A binder at this site on phosphinothricin N-acetyltransferase has to cover two kinds of surface at once: a helix face of glycine, alanine and valine that offers few polar groups, and a border of charged and hydroxyl-bearing side chains. The binder here is a nanobody. All structures and outcomes described are computed predictions, and none comes from an experiment.

Target sequence: MTVRPATTADLGTVADIYAHYVRSGVATFEVDPPTRDELSSRLGGVTAVGLPYLVAEIDGQVAGYAYCAPWKTRPAYRFTVEDSVYVAPHATGRGIGGALLDALLDHCAAAGIRQVIAVIVDADATGSLTLHRQRGFVDAGRLSAVGFKHGRWLDTILLQRTL

Starting nanobody: QVQLQESGGGLVQAGGSLRLSCAASERIQGLFGMGWYRQAPGKEREFVATITIDGITKYADSVKGRFTISRDNAKNTVYLQMNSLKPEDTAVYYCAAVILDNSILTLYWGQGTQVTVSS

Computed backbone of the complex, before any changes:
Amino acid sequence: MTVRPATTADLGTVADIYAHYVRSGVATFEVDPPTRDELSSRLGGVTAVGLPYLVAEIDGQVAGYAYCAPWKTRPAYRFTVEDSVYVAPHATGRGIGGALLDALLDHCAAAGIRQVIAVIVDADATGSLTLHRQRGFVDAGRLSAVGFKHGRWLDTILLQRTL
Amino acid sequence: QVQLQESGGGLVQAGGSLRLSCAASERIQGLFGMGWYRQAPGKEREFVATITIDGITKYADSVKGRFTISRDNAKNTVYLQMNSLKPEDTAVYYCAAVILDNSILTLYWGQGTQVTVSS
Repeated sequence: MTVRPATTADLGTVADIYAHYVRSGVATFEVDPPTRDELSSRLGGVTAVGLPYLVAEIDGQVAGYAYCAPWKTRPAYRFTVEDSVYVAPHATGRGIGGALLDALLDHCAAAGIRQVIAVIVDADATGSLTLHRQRGFVDAGRLSAVGFKHGRWLDTILLQRTL
Repeated sequence: QVQLQESGGGLVQAGGSLRLSCAASERIQGLFGMGWYRQAPGKEREFVATITIDGITKYADSVKGRFTISRDNAKNTVYLQMNSLKPEDTAVYYCAAVILDNSILTLYWGQGTQVTVSS
């Protein structure tokens, strides 16, 4: 397994992974999968500000991806990011999320980031919660009924890691 | 919609200098940073430099020490000072804006300005 920076060549597979979660899950509150062109613009945005956008490869195939984005736009937040980690549905349970998050945290630290926030929808979230807690994230709150998707009101759980 | 207007391109001899400018045509909600990319014929568009709204800069290795990005806080304008130009710097240079909206970063482009460095 190799974790490396994403390129535009990876975005077909990234799009397929994300579309699964957009259409059939609640792990993201987006409801329409972004186009490949929009994903290219998002990759460009993350790299343009010096933040990591990573893929995990197994046997030459992308099996997951992860990235960070600024927590909020106001300058006082400039040392705080939110992480996103997605593993291909057929590749879960193989340590891919952990490898991605470990590398993501290392890149964020090298970029001068001091706080990483995970926002996790509390629906079938045991994997994501365990992943983050095992990597030193601590509970930072719960927001009740802040999302609505697939006819369900959804809570989010906030976890935080100091770097 | 974000509109970016580049200026300052042109023809210059190797070793020369140019200064590119880019202005946003309207107030941009969620502006997080601005920057420059370039595309040589037959190549993919590549990163050159960025500056965040709080002044943090990043450069491609190929331009470090020769190019300087800066911004004018009052005019929502970004500049690229290009010194010690080489023929391999010949490209269309694109201004870019980075927008943050709901924890999603997105990169938007200007129309581009041609820079040609003759030997």

Each chain is numbered sequentially, without an antibody numbering scheme. Every mutant is compared with its parent, the best nanobody so far.

The first mutant, L100H/L105I, alters CDR3, where Leu100 rests on target Pro70, Lys72 and Thr73, and Leu105 covers target Gly45, Val46, Ala69 and Pro70. The pair is predicted to be harmless but no improvement, so the parent stays. His100 adds hydrogen bonds to Pro70 and Thr73, while Ile105 trades Ala69 for Val49. Losses elsewhere may offset the new bonds: binder Thr50 leaves target Ala48, and binder Asp54 loses its salt bridge to target Arg78.

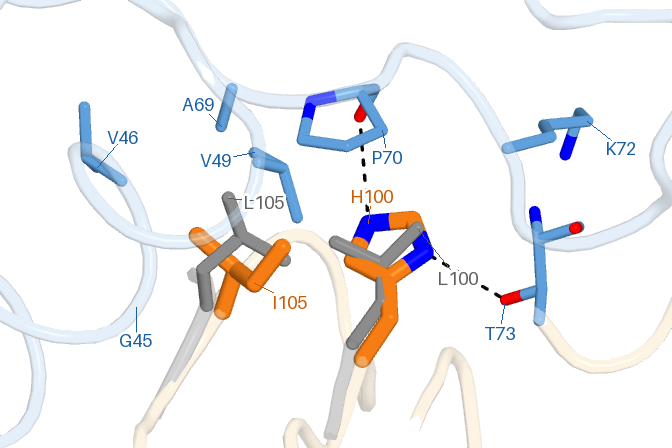
L100H/L105I near target Gly45, Val49, Pro70 and Thr73, with old side chains gray, new ones orange and target residues blue. These views use one predicted model apiece and draw its polar contacts as dashes; the text follows the consensus of the predictions, so the two can differ.

F32T/L105A shrinks both Leu105 and CDR1's Phe32, which lies against target Val49 and Pro70. This is predicted to be tolerated, without gain. Thr32 only grazes the target and Ala105 retains just Gly45, suggesting that neither large side chain is essential.

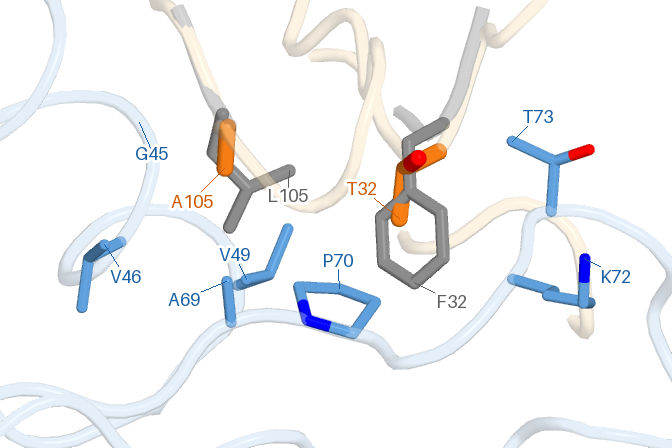
F32T/L105A beside target Gly45, Val49 and Pro70.

L100F/I104D replaces the leucine on target Pro70, Lys72 and Thr73 and the CDR3 isoleucine on target Arg42. The mutant is inferior by the score. Phe100 keeps the same partners and Asp104 forms a salt bridge with Arg42, but binder Ser103 loses its hydrogen bond to target Glu82, and Leu105 leaves target Ala69. The ion pair may not repay the cost of desolvating a carboxylate, or the ring may shift the loop.

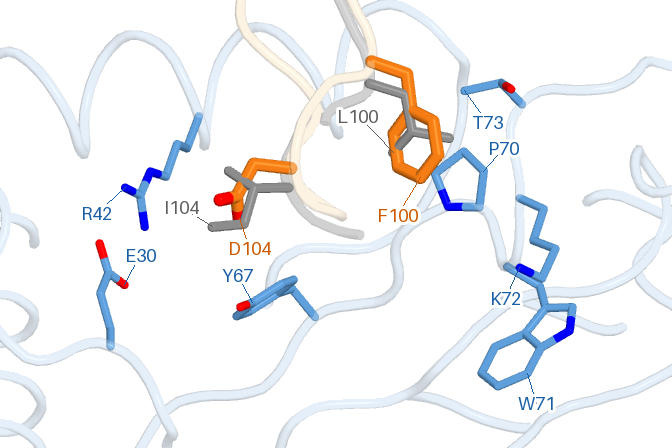
L100F/I104D with target Arg42, Pro70, Lys72 and Thr73.

In L105N/T106I, the residues replaced are Leu105, over the target's Gly45 and Val46, and Thr106, which touches target Ser41. The change is predicted to be severely damaging. No reliable binding pose emerges, so contacts cannot explain it. An amide may be poorly satisfied on this nonpolar patch, although either substitution could be responsible.

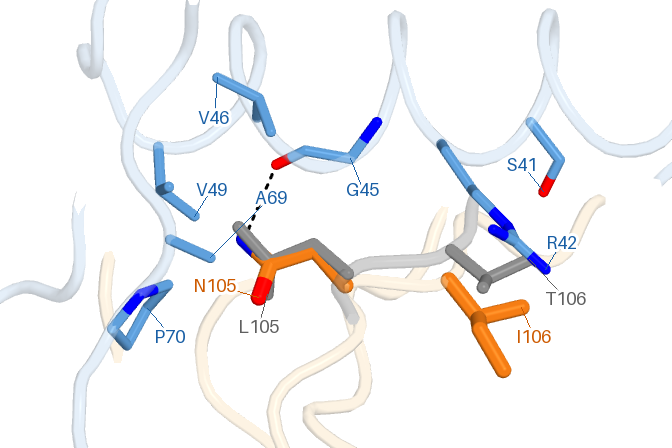
L105N/T106I with target Ser41, Gly45, Val46 and Pro70.

L105D/T106I changes the same helix-facing pair, now with a carboxylate at 105. It is far inferior to the parent by the score. Again the nanobody cannot be placed with confidence. Burying a charge would plausibly be costly, but the shared T106I prevents a clean assignment.

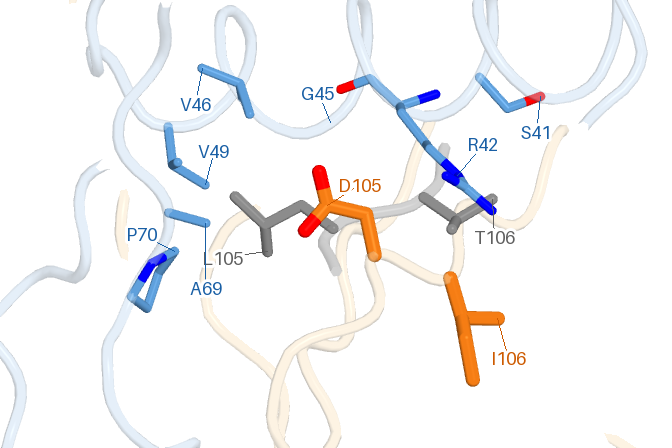
L105D/T106I with target Ser41, Gly45, Val46 and Pro70.

D54E/L105S lengthens the CDR2 aspartate paired with target Arg78 and puts serine in place of the leucine over Gly45. The combination is predicted to be harmless, and the parent stands. Glu54 gives up the salt bridge and lies on target Pro75, while binder Thr50 and Lys58 lose their contacts. Ser105 hydrogen-bonds to the Gly45 backbone, which may be how a small polar group is accommodated here.

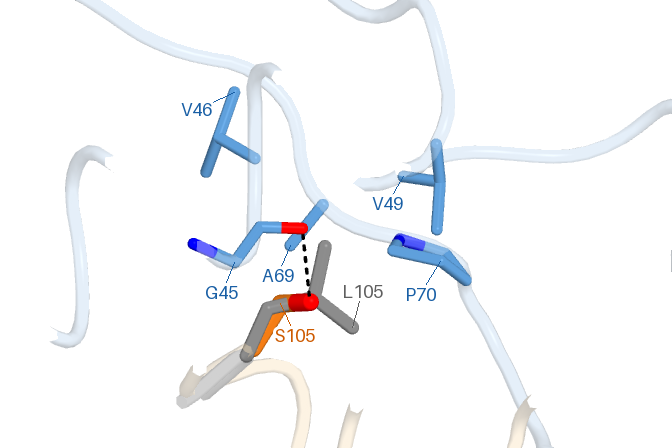
L105S beside target Gly45, Val46 and Val49.

F32N/L100S makes polar replacements for two hydrophobic residues that meet at target Pro70. By the score, mutant and parent are about level. Asn32 makes only glancing contact, and Ser100 keeps Pro70 alone. New contacts may compensate, including binder Ile53 on target Arg78 and a hydrogen bond from binder Ser103 to the Pro70 backbone.

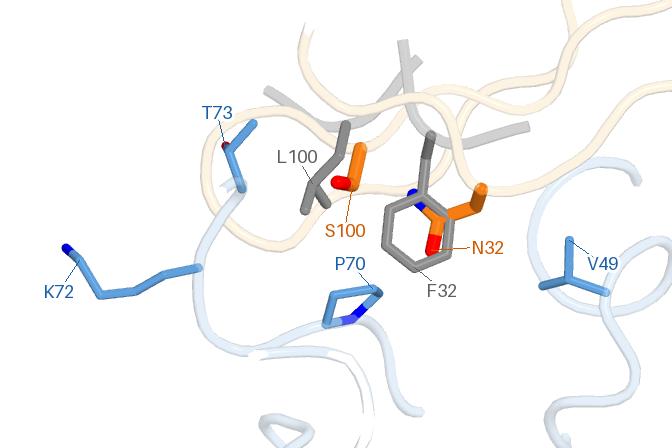
F32N/L100S near target Val49, Pro70, Lys72 and Thr73.

With F32I/I104Y, a ring is removed from beside target Val49 and Pro70, and another replaces the isoleucine on Arg42. The predicted effect is neutral. Ile32 touches target Thr73 instead, and Tyr104 stays on Arg42 while hydrogen-bonding to target Tyr18 and Glu30. Such bonds may do little more than replace those made with water.

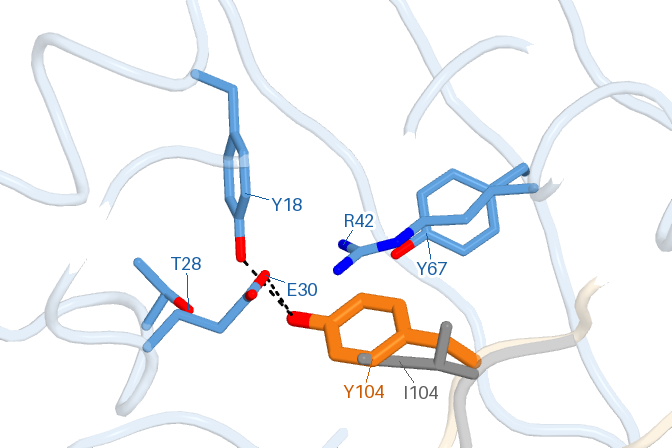
I104Y among target Tyr18, Glu30 and Arg42.

F32Y/S103G adds a hydroxyl to the ring on target Val49 and Pro70 and removes the serine side chain bonded to target Glu82. This is predicted to be advantageous, and the mutant becomes the parent. Tyr32 keeps the ring's partners, whereas Gly103 loses the hydrogen bond and merely brushes target Ala69. The contacts do not explain the gain. Glycine may let CDR3 adopt a less strained backbone, but neither substitution is tested alone.

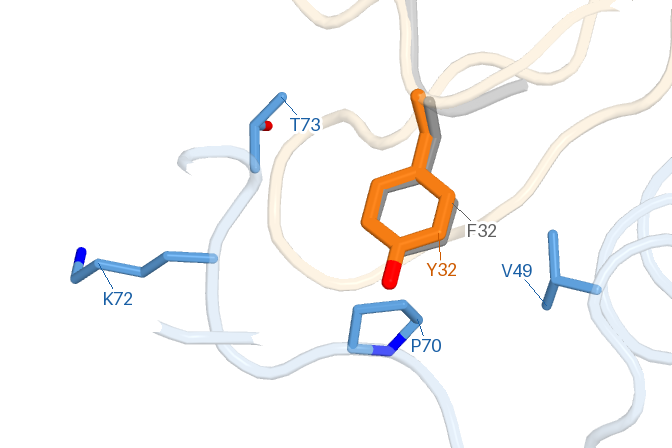
F32Y beside target Val49, Pro70 and Thr73.

Y32M/I104Q exchanges the new tyrosine on target Val49 and Pro70, together with the isoleucine on Arg42. The pair is predicted to be tolerated but is not carried forward. Met32 lies against target Pro70 and Thr73, binder Thr52 meets Val49, and Gln104 hydrogen-bonds to target Arg42 and Tyr67. Once more, added polar bonds at 104 appear to bring little net benefit.

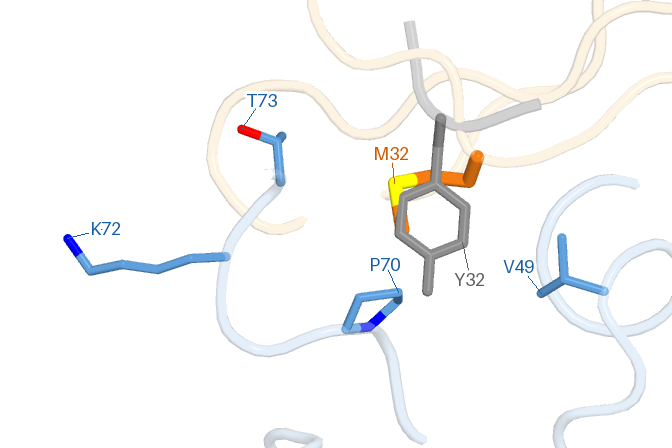
Y32M beside target Val49, Pro70 and Thr73.

D54A/L107I removes the carboxylate paired with target Arg78 and reshapes Leu107, which touches target Gly44 and shares a backbone hydrogen bond with Ser41. Superior by the score, this mutant is the new parent. Ala54 sits against target Pro75 and Arg78, and binder Ile56 also reaches that arginine. Ile107 preserves the backbone bond and Gly44 contact while adding packing against Ser41. Nonpolar contact may suit Arg78 better than an exposed ion pair, and β-branching may steady the backbone at 107, though the contributions cannot be separated.

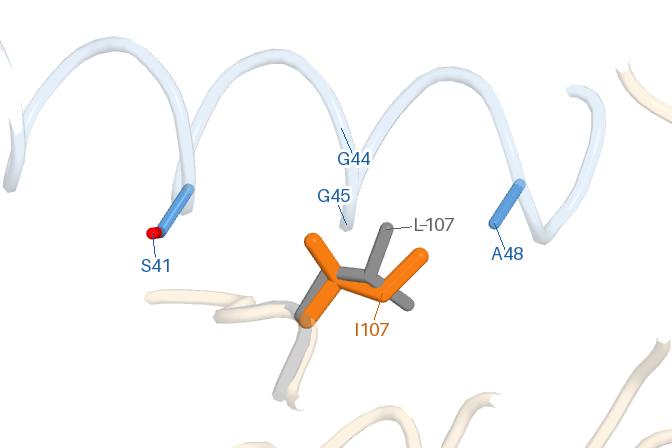
L107I along target Ser41, Gly44, Gly45 and Ala48.

I104F/T106I changes the residues resting on target Arg42 and Ser41. It is predicted to be harmless, leaving the parent in place. Phe104 reaches target Glu30 as well as Arg42, Ile106 only skims the helix, and binder Tyr32 loses a contact that it makes with target Thr73 in this parent. Since T106I is accepted here, Asn105 and Asp105 become the likelier causes of the earlier large losses, although the background differs.

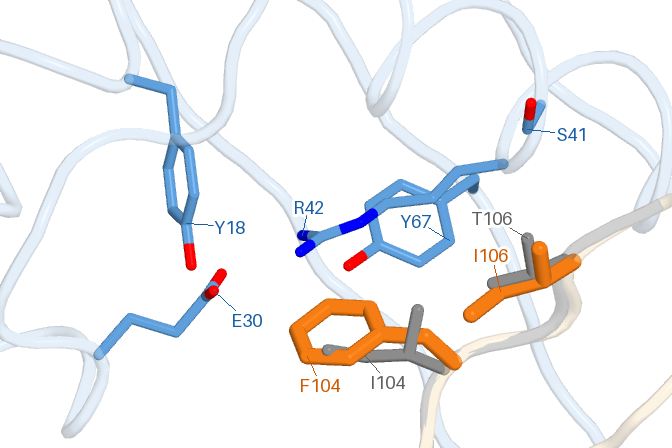
I104F/T106I near target Glu30, Ser41 and Arg42.

G30N/I104F pairs the same substitution beside target Arg42 with one at CDR1's Gly30, which lightly touches target Thr73. Together they are predicted to be harmful. Phe104 again meets Glu30 and Arg42, but Asn30 finds no lasting partner, and binder Tyr32, Ala54 and Ile56 lose target Thr73, Pro75 and Arg78, respectively. This suggests that CDR1 and CDR2 sit less snugly.

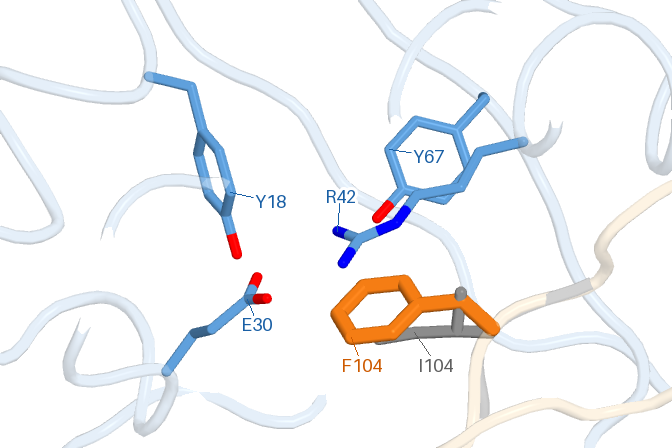
I104F among target Tyr18, Glu30, Arg42 and Tyr67.

T52D/I104F again replaces the isoleucine on target Arg42, this time along with CDR2's Thr52, which contacts target Val49. The result is predicted to be damaging. Asp52 makes no persistent contact, binder Thr50 lets go of target Ala48, and Ala54 leaves target Pro75, although Leu105 picks up Val49. Because Phe104 makes the same contacts as when it is tolerated, a charge beside nonpolar Val49 is the likelier cause.

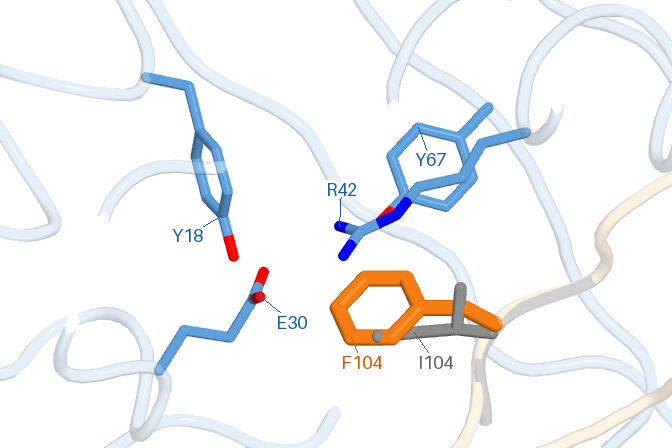
I104F with target Glu30 and Arg42, alongside Tyr18 and Tyr67.

I28L/G30N alters Ile28, which has no stable contact with the target, and Gly30, at the edge of target Thr73. The mutant is predicted to be tolerated, with no advantage. Neither new residue engages the target steadily. Asn30 and Phe104 are thus each accepted in other company, so their joint penalty may arise from the combination.

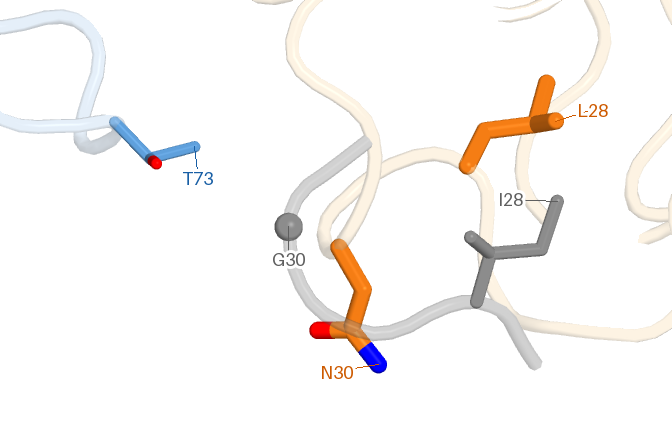
I28L/G30N with target Thr73.

The best design carries F32Y/D54A/S103G/L107I. It is far superior to the starting nanobody by the score, and its interface is predicted with confidence.

Final nanobody: QVQLQESGGGLVQAGGSLRLSCAASERIQGLYGMGWYRQAPGKEREFVATITIAGITKYADSVKGRFTISRDNAKNTVYLQMNSLKPEDTAVYYCAAVILDNGILTIYWGQGTQVTVSS

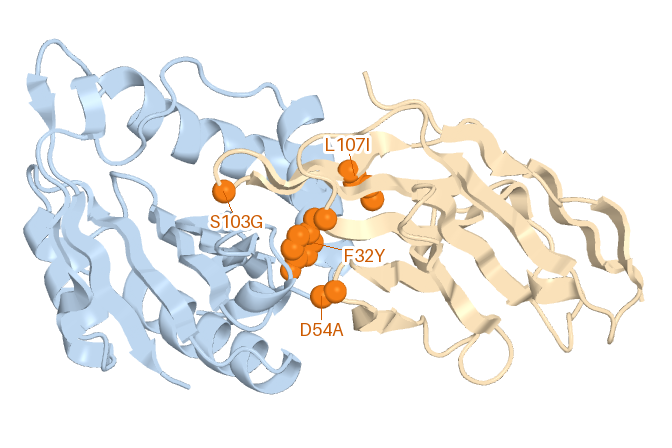
The final complex, with the target pale blue, the nanobody pale orange and the side chains that differ from the start as orange spheres.

The predictions favor a largely nonpolar cover for the target helix and the neighboring Pro70. Binder Tyr32, Val98, Leu100 and Leu105 supply it, with Tyr37 on target Ala48 and an uncharged Thr52 on target Val49. Hydrogen bonds to the target backbone, from Thr50 to Ala48 and from Ile107's main chain to Ser41, complete the arrangement. The favored pairs are tyrosine at 32 with glycine at 103, and a small nonpolar residue at 54 with isoleucine at 107.

Binder positions 32, 100 and 104 accept varied neutral side chains, and 105 accepts isoleucine, alanine or serine, but mutants that add hydrogen bonds or a salt bridge show no predicted gain. The choices to avoid, each inferred from paired substitutions, are asparagine or aspartate at 105 above all, then aspartate at 52, Phe100 with Asp104, and Asn30 with Phe104.